Nanobody edits against the phosphocarrier protein HPr

An exposed valine on a short helix stood out in this site on HPr, a phosphocarrier protein from Eubacteriales. An isoleucine and a leucine lay along the same helix, with polar side chains on the neighbouring loops and strands. Nothing here was measured experimentally: all structures and binding effects were computational predictions.

Target sequence: MVKQEIVVNNQSGLHARPANEFVKMAAHYPCKVTLAKGSKNYNGKSIVSVLSACVKCGSSIEIVCDGEQEEEALRDLVQAVKSGLGE

Starting nanobody: QVQLQESGGGLVQAGGSLRLSCAASGNISSIYAMGWYRQAPGKEREFVAGIRGGRTFYADSVKGRFTISRDNAKNTVYLQMNSLKPEDTAVYYCAAEDEVTWPTYWGQGTQVTVSS

The two are predicted to dock like this:
């Protein structure tokens, strides 16, 4: 299991198109992907779950990857968020 | 194991309406989120609408035209599709998510064809 805390800085946060890009990337990996915000955990491979997290620009989240290719998944997801998820 | 049974698809003229149904059965006590996806020929499957914890979510392309609802007594979700366009032509898949174990369950799909 690997994890990293990150601040989401793209203007739209994790909604609509950015949320879809995050979910698509997470789905490429066999490991479990969890988005943690506050005291709640959300399935990072589920668009409905990610949208339910209501992650806005400036929100702090933790990305947790657990399983096969967990290190690659975390690296790629963190880089995608840092690069603004196409925004 | 969760099983999903879709119904309500068919052929309809542009501007018409259809109501899709998806009944969930089996070990459904931990199913918390349900939704609809669609896949047109030659395209990737895309999110249409979802319901989780009483909240509803919609893709921008269907907002204002489609309504998702859930009947907890029947363990069934509905997609009311109004003002249908030829672009809505696709196979519509029901999906359900287990909040405890997190696998996604999929139905077999139901064809919706919107003719002009």

Residues were numbered sequentially along each chain, without an antibody numbering scheme. At the start, the binder's framework Tyr37 and Phe47 and its CDR2 residues Arg52 and Phe57 covered the target helix. In CDR3, Glu97 met target Ser46 and Trp102 lay across the strands. All edits were in the binder. Each mutant was compared with the parent sequence, meaning the best design up to that point, and its edits were kept only if it ranked higher.

The first mutant changed alanine 33 to lysine in CDR1, phenylalanine 57 to alanine and tryptophan 102 to glycine. Ala33 had grazed target Val48, Phe57 had covered target Val48, Leu51 and Ser52, and Trp102 had rested on target Lys32, Thr34, Tyr42 and Asn43. It scored far below the parent sequence, with no reliable pose. Removing two aromatic surfaces while placing a charge near a valine could explain this, though no edit was isolated.

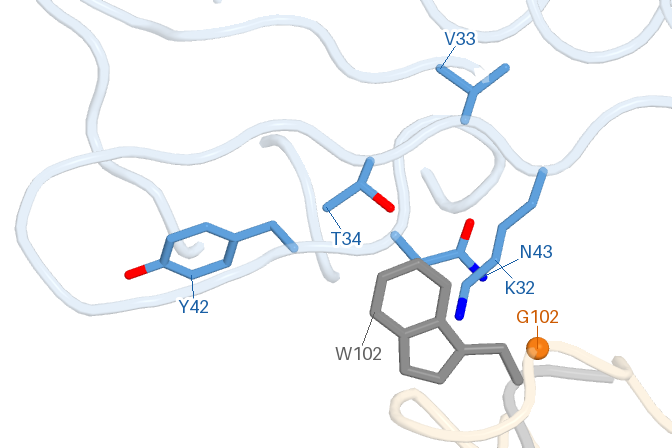
Tryptophan 102 to glycine, overlaid on the parent's pose near target Lys32, Thr34, Tyr42 and Asn43, with the old side chain gray, the new one orange and target residues blue. The close-ups each come from a single predicted structure, whose polar contacts are dashed; the text follows the consensus of the predictions, so the two can differ.

Next came tyrosine 32 to alanine in CDR1, with isoleucine 51 to valine and phenylalanine 57 to valine in CDR2. Of the old residues, only Phe57 had steadily touched the target, along its helix. This mutant was predicted to bind better and became the parent sequence. Val57 met target Val48 and Leu51, and Val51 brushed Val48. Binder Phe47 gained target Leu51, while Arg52 left target Val48 for Tyr42 and a hydrogen bond to the Asn41 backbone. The neighbours may have settled into a better fit, but credit could not be assigned to one edit.

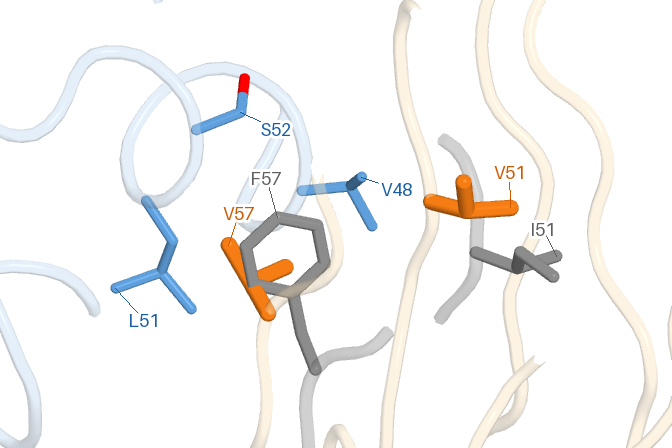
Phenylalanine 57 to valine and isoleucine 51 to valine, with target Val48, Leu51 and Ser52.

Arginine 52 to tyrosine replaced a side chain that lay against target Tyr42, Ser49 and Ser52 and hydrogen-bonded to Ser49 and the Asn41 backbone. The mutant ranked lower. Tyrosine kept only target Ser52, which suggested that a rigid ring followed this polar surface less well than a long, flexible arginine.

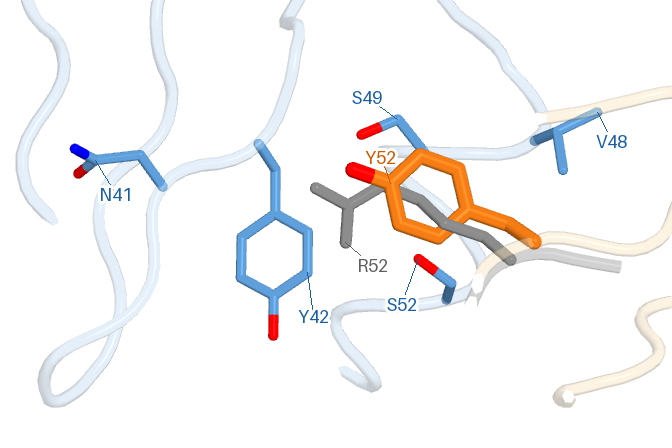
Arginine 52 to tyrosine, with target Asn41, Tyr42, Ser49 and Ser52.

Another mutant combined valine 51 to isoleucine, arginine 52 to valine and glutamate 97 to histidine. Val51 had skimmed target Val48, Arg52 had spanned strand and helix, and Glu97 had hydrogen-bonded to target Ser46. Predicted binding was far worse, and no dependable pose emerged. Isoleucine 51 had been compatible with the starting pose, making the two lost polar side chains likelier causes.

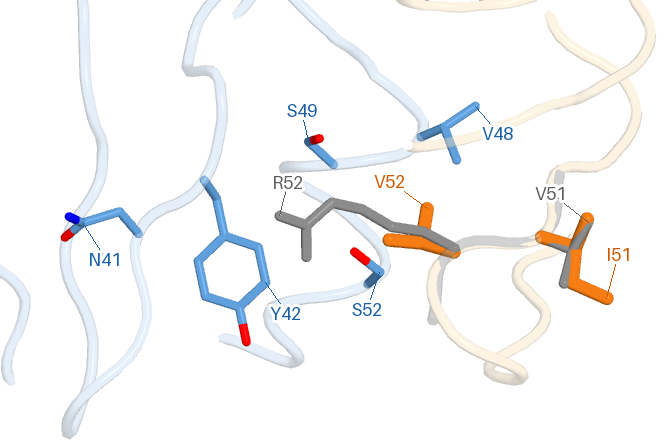
Arginine 52 to valine and valine 51 to isoleucine, overlaid on the parent's pose near target Tyr42, Val48, Ser49 and Ser52.

Glycine 54 to serine in CDR2 and proline 103 to alanine in CDR3 altered two residues with no steady target contact. The pair scored above the parent sequence and was carried forward. Neither new residue reached the target, and binder Arg52 lost its hydrogen bond to target Ser49, so the contacts did not explain the gain. Glycine and proline both strongly affect backbone freedom, so loop shape may have mattered.

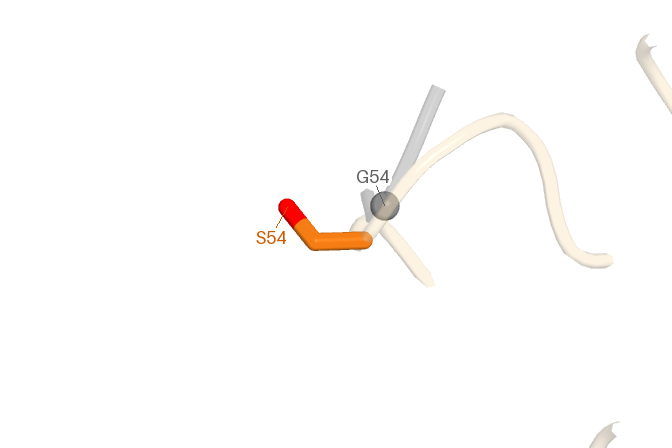
Glycine 54 to serine, with no target residue near enough to draw.

Glutamate 97 to aspartate shortened the partner of target Ser46 by one carbon. The mutant ranked far lower. Yet Asp97 still made the hydrogen bond, and binder Ala33 now pressed against target Val48. The contacts alone gave no clear reason; perhaps the shorter acid reached the serine only by pulling the binder into a less favorable position.

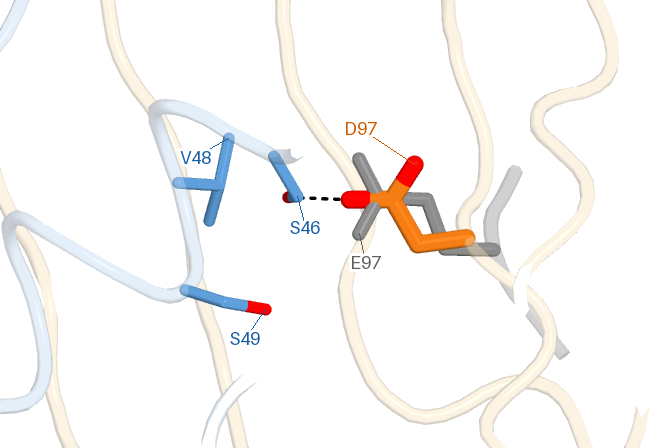
Glutamate 97 to aspartate, with target Ser46, Val48 and Ser49.

Glutamate 97 to arginine reversed the charge facing target Ser46. This mutant was predicted to bind far worse and could not be placed with confidence. Arginine is longer and donates hydrogen bonds where glutamate accepts them, so the position seemed to need both the acid and its particular reach.

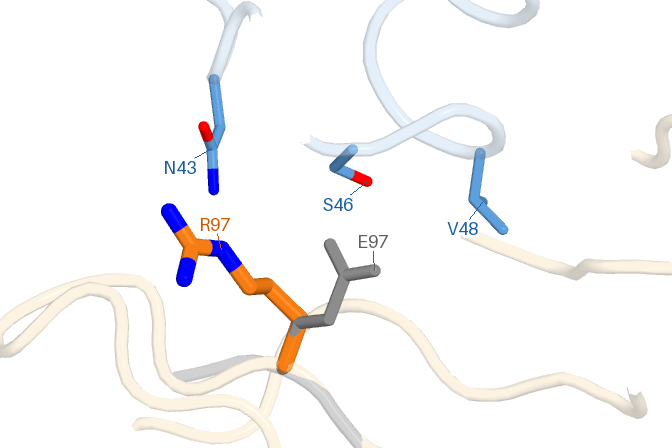
Glutamate 97 to arginine, overlaid on the parent's pose near target Asn43, Ser46 and Val48.

Alanine 32 to tyrosine restored the starting residue at a CDR1 position that had no steady target contact. It ranked higher, giving a new parent sequence. The tyrosine also stayed clear of the target, so any benefit was presumably indirect, perhaps through support of the binder's loops. Alanine 32 was therefore an unlikely source of the earlier three-edit gain.

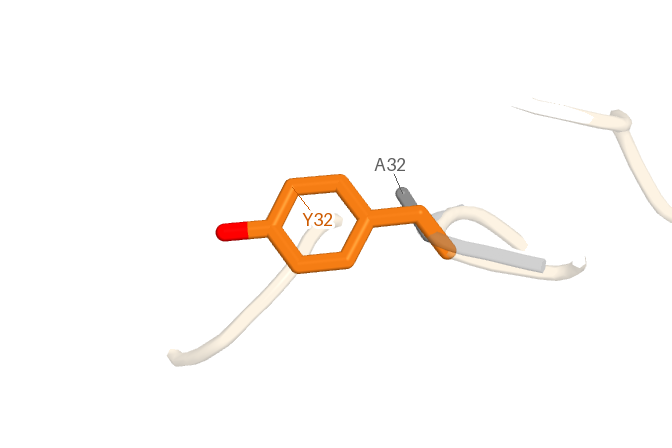
Alanine 32 to tyrosine, with no target residue within drawing range.

With arginine 52 to leucine, a hydrocarbon side chain replaced one that lay along target Tyr42, Ser49 and Ser52. The result scored below the parent sequence. Leucine kept the serines but missed Tyr42, and binder Arg55 lost touch with target Cys54. It probably lacked the length and polar tip suited to this spot.

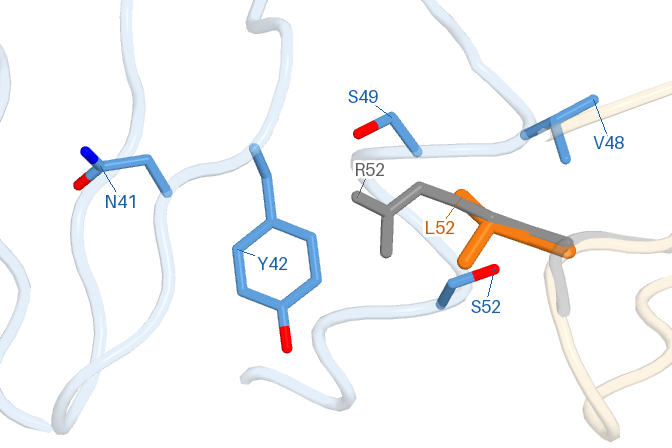
Arginine 52 to leucine, with target Tyr42, Ser49 and Ser52.

Arginine 52 to leucine was then paired with valine 51 to leucine, where the valine had only skimmed target Val48. This mutant also ranked lower. Binder Leu51 touched just as lightly, and Leu52 again missed target Tyr42, so extra bulk next door apparently could not replace the arginine.

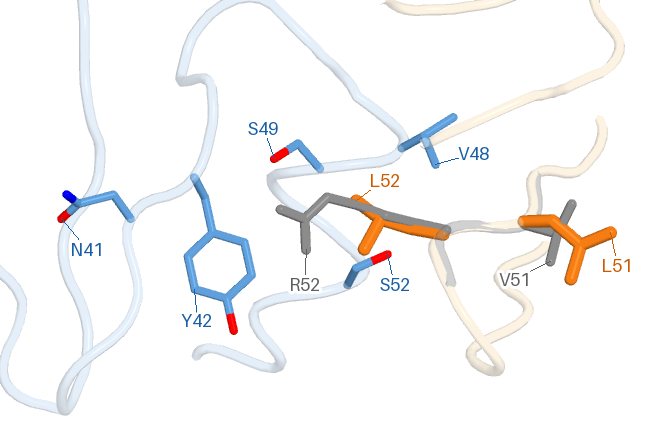
Arginine 52 to leucine and valine 51 to leucine, with target Tyr42, Val48, Ser49 and Ser52.

Valine 51 to serine came with tryptophan 102 to isoleucine. The valine had been marginal to the interface, whereas the tryptophan had covered target Lys32, Thr34, Tyr42 and Asn43. The mutant fell far below the parent sequence and had no trustworthy pose. Isoleucine probably could not cover the strands as a broad ring did, although a polar residue at 51 may also have unsettled CDR2.

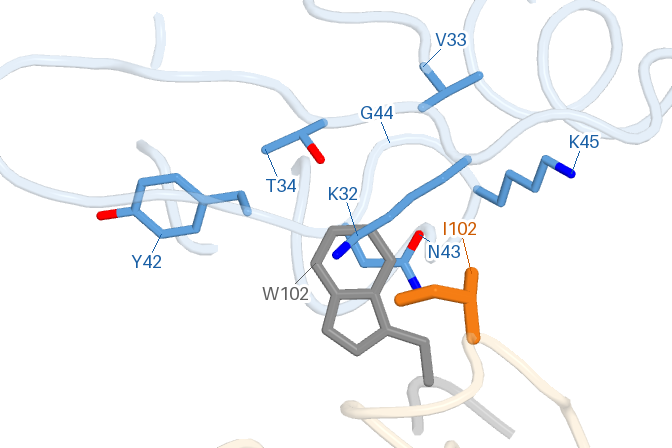
Tryptophan 102 to isoleucine, overlaid on the parent's pose near target Lys32, Thr34, Tyr42 and Asn43.

Alanine 33 to phenylalanine, arginine 55 to asparagine and valine 57 to phenylalanine were made together. Ala33 had sat at the edge of target Val48, and Val57 against target Val48, Leu51 and Ser52. Arg55, in CDR2, had touched target Ser52 and Cys54 and hydrogen-bonded to the Ser52 backbone. Binding was predicted to be far worse, with no convincing pose. Crowding at 33 or lost reach at 55 seemed plausible, since the starting design had accommodated Phe57.

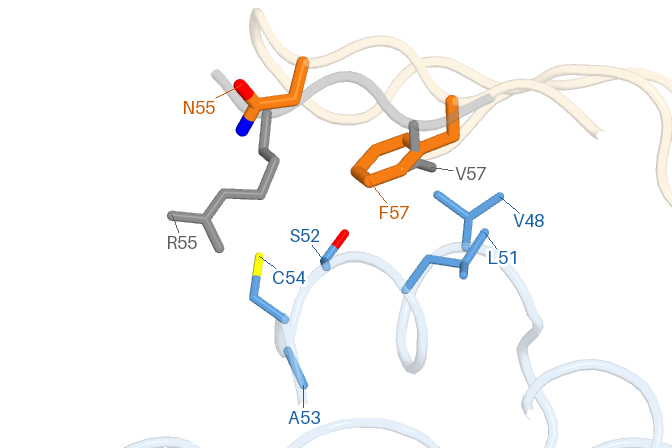
Valine 57 to phenylalanine and arginine 55 to asparagine, overlaid on the parent's pose near target Val48, Leu51, Ser52 and Cys54.

Arginine 55 to asparagine and glutamate 97 to aspartate shortened the residues bonded to the target's Ser52 backbone and Ser46, respectively. The mutant ranked far lower. Asn55 only grazed target Ser52, while Asp97 kept its bond. Binder Val57 lost target Val48, Ala33 gained it, and the Trp102 backbone bonded to target Asn43. Aspartate alone had already caused a large drop, so the cost of asparagine remained unclear.

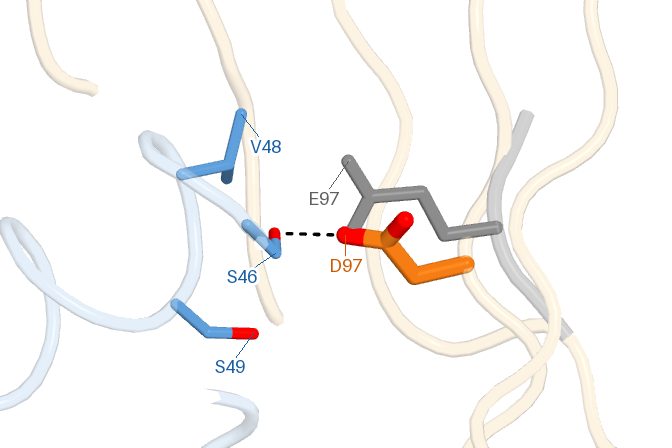
Glutamate 97 to aspartate, with target Ser46, Val48 and Ser49.

Valine 51 to leucine, beside target Val48, was combined with arginine 52 to tyrosine, facing target Tyr42, Ser49 and Ser52. This scored below the parent sequence. The tyrosine retained those partners and added target Val48, while binder Leu51 remained peripheral. Coverage alone therefore seemed insufficient, and arginine's charge or flexibility may have counted too.

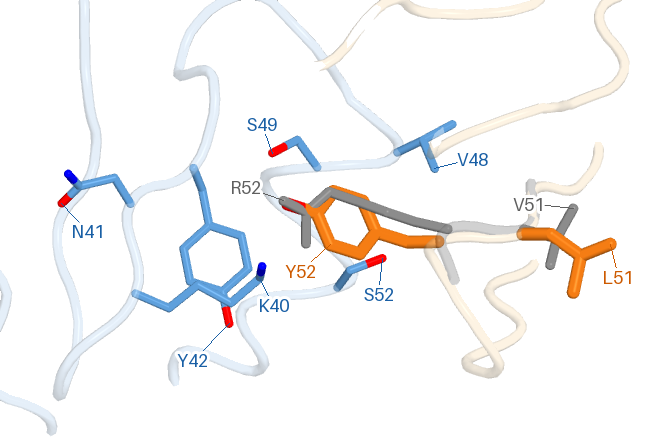
Arginine 52 to tyrosine and valine 51 to leucine, with target Tyr42, Val48, Ser49 and Ser52.

Valine 57 to phenylalanine returned a ring to the position over target Val48, Leu51 and Ser52. It ranked about level with the parent sequence, so valine stayed. Phenylalanine met the same residues. Binder Arg52 traded target Tyr42 for Val48 and a hydrogen bond to Ser52, while Phe47 lost target Leu51 and Arg55 lost target Cys54. The patch appeared to accept either hydrophobic residue, with the neighbours adjusting.

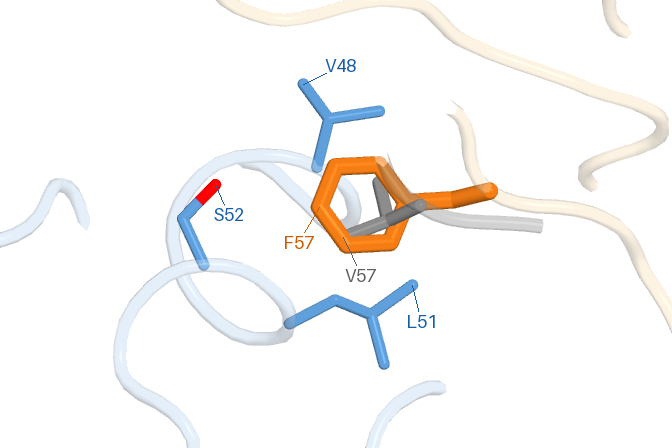
Valine 57 to phenylalanine, with target Val48, Leu51 and Ser52.

Valine 51 to glycine and glutamate 97 to arginine changed a light contact with target Val48 and the hydrogen bond to target Ser46. The mutant scored far below the parent sequence, without a credible pose. Arginine 97 had done the same alone, so little could be learned about the glycine.

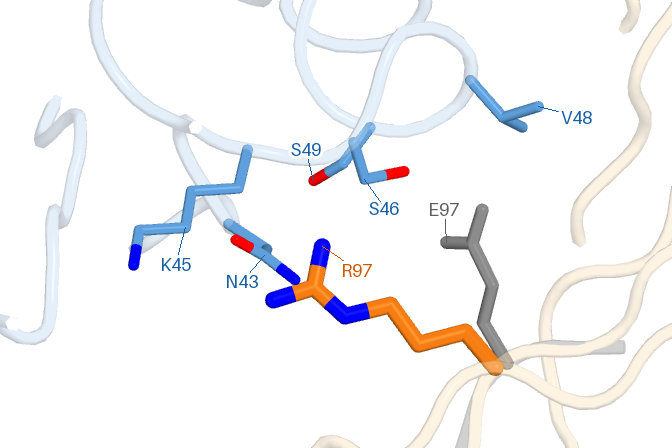
Glutamate 97 to arginine, overlaid on the parent's pose near target Asn43, Ser46 and Val48.

Tryptophan 102 to histidine put a smaller ring over target Lys32, Thr34, Tyr42 and Asn43. The mutant was predicted to bind worse. Histidine kept Lys32 and Asn43, hydrogen-bonding to the latter, but lost Thr34 and Tyr42. Binder Arg52 regained its bond to the target Asn41 backbone, and framework Glu44 lost a salt bridge to target Lys24. The new hydrogen bonds apparently did not repay these losses.

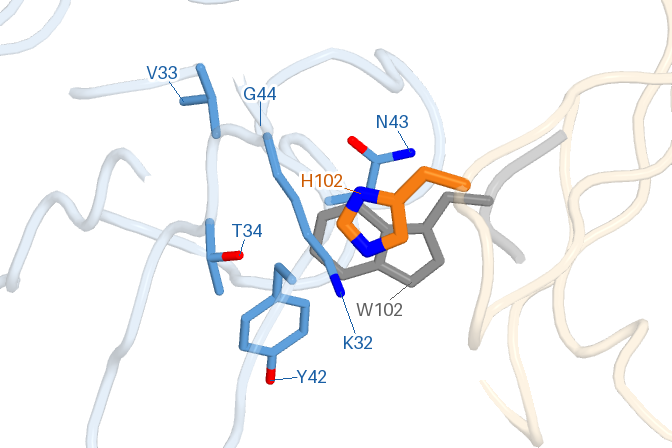
Tryptophan 102 to histidine, with target Lys32, Thr34, Tyr42 and Asn43.

A further mutant carried alanine 33 to phenylalanine, arginine 52 to tryptophan and arginine 55 to threonine. The alanine had brushed target Val48, and the arginines had together run from target Tyr42 past Ser49 and Ser52 to Cys54. It ranked far lower, and its pose was uncertain. Added bulk and the loss of both long polar side chains were possible causes that could not be separated.

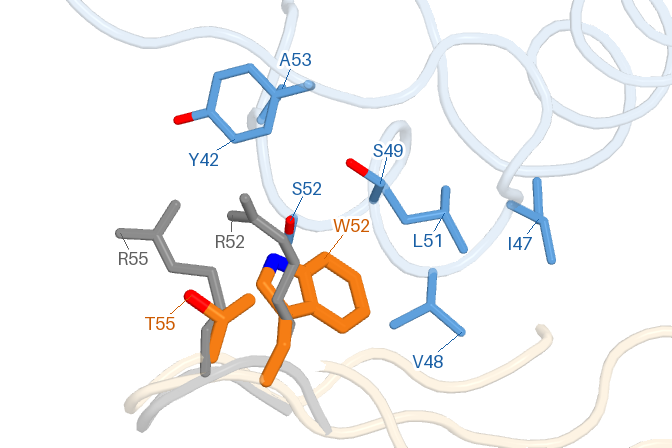
Arginine 52 to tryptophan and arginine 55 to threonine, overlaid on the parent's pose near target Tyr42, Val48, Ser49 and Ser52.

The best design overall carried isoleucine 51 to valine, glycine 54 to serine, phenylalanine 57 to valine and proline 103 to alanine. It ranked far above the start, and its predicted interface was moderately confident.

Final nanobody: QVQLQESGGGLVQAGGSLRLSCAASGNISSIYAMGWYRQAPGKEREFVAGVRGSRTVYADSVKGRFTISRDNAKNTVYLQMNSLKPEDTAVYYCAAEDEVTWATYWGQGTQVTVSS

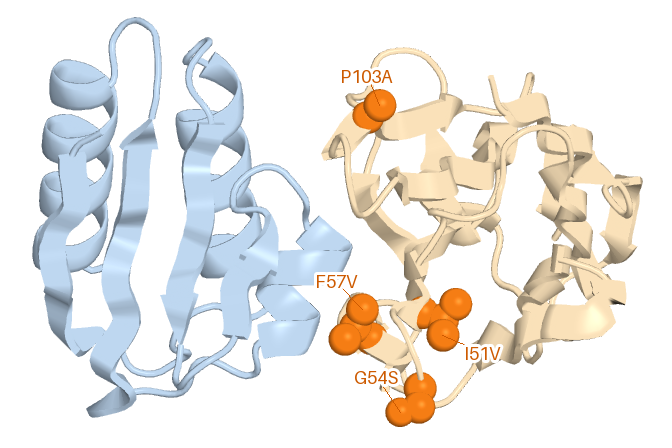
The final complex, with the target pale blue, the binder pale orange and side chains that differ from the start as orange spheres.

The predictions favored hydrophobic cover for target Ile47, Val48 and Leu51, supplied by binder Tyr37, Phe47 and either valine or phenylalanine at 57. Around that patch they favored large or long side chains in the binder: glutamate at 97 for target Ser46, arginine at 52 along target Tyr42, Ser49 and Ser52, and tryptophan at 102 across the strands. Binder Arg55 reached target Ser52 and Cys54, and binder Glu44 paired with target Lys24, though neither was edited alone. Gains also came from loop positions outside the interface, with tyrosine preferred to alanine at 32 and Ser54 and Ala103 favored as a pair.

The predictions argued against shortening or reversing the acid at 97, putting leucine or tyrosine at 52, and shrinking the ring at 102. Large residues at 33 were also suspect, but appeared only alongside other edits.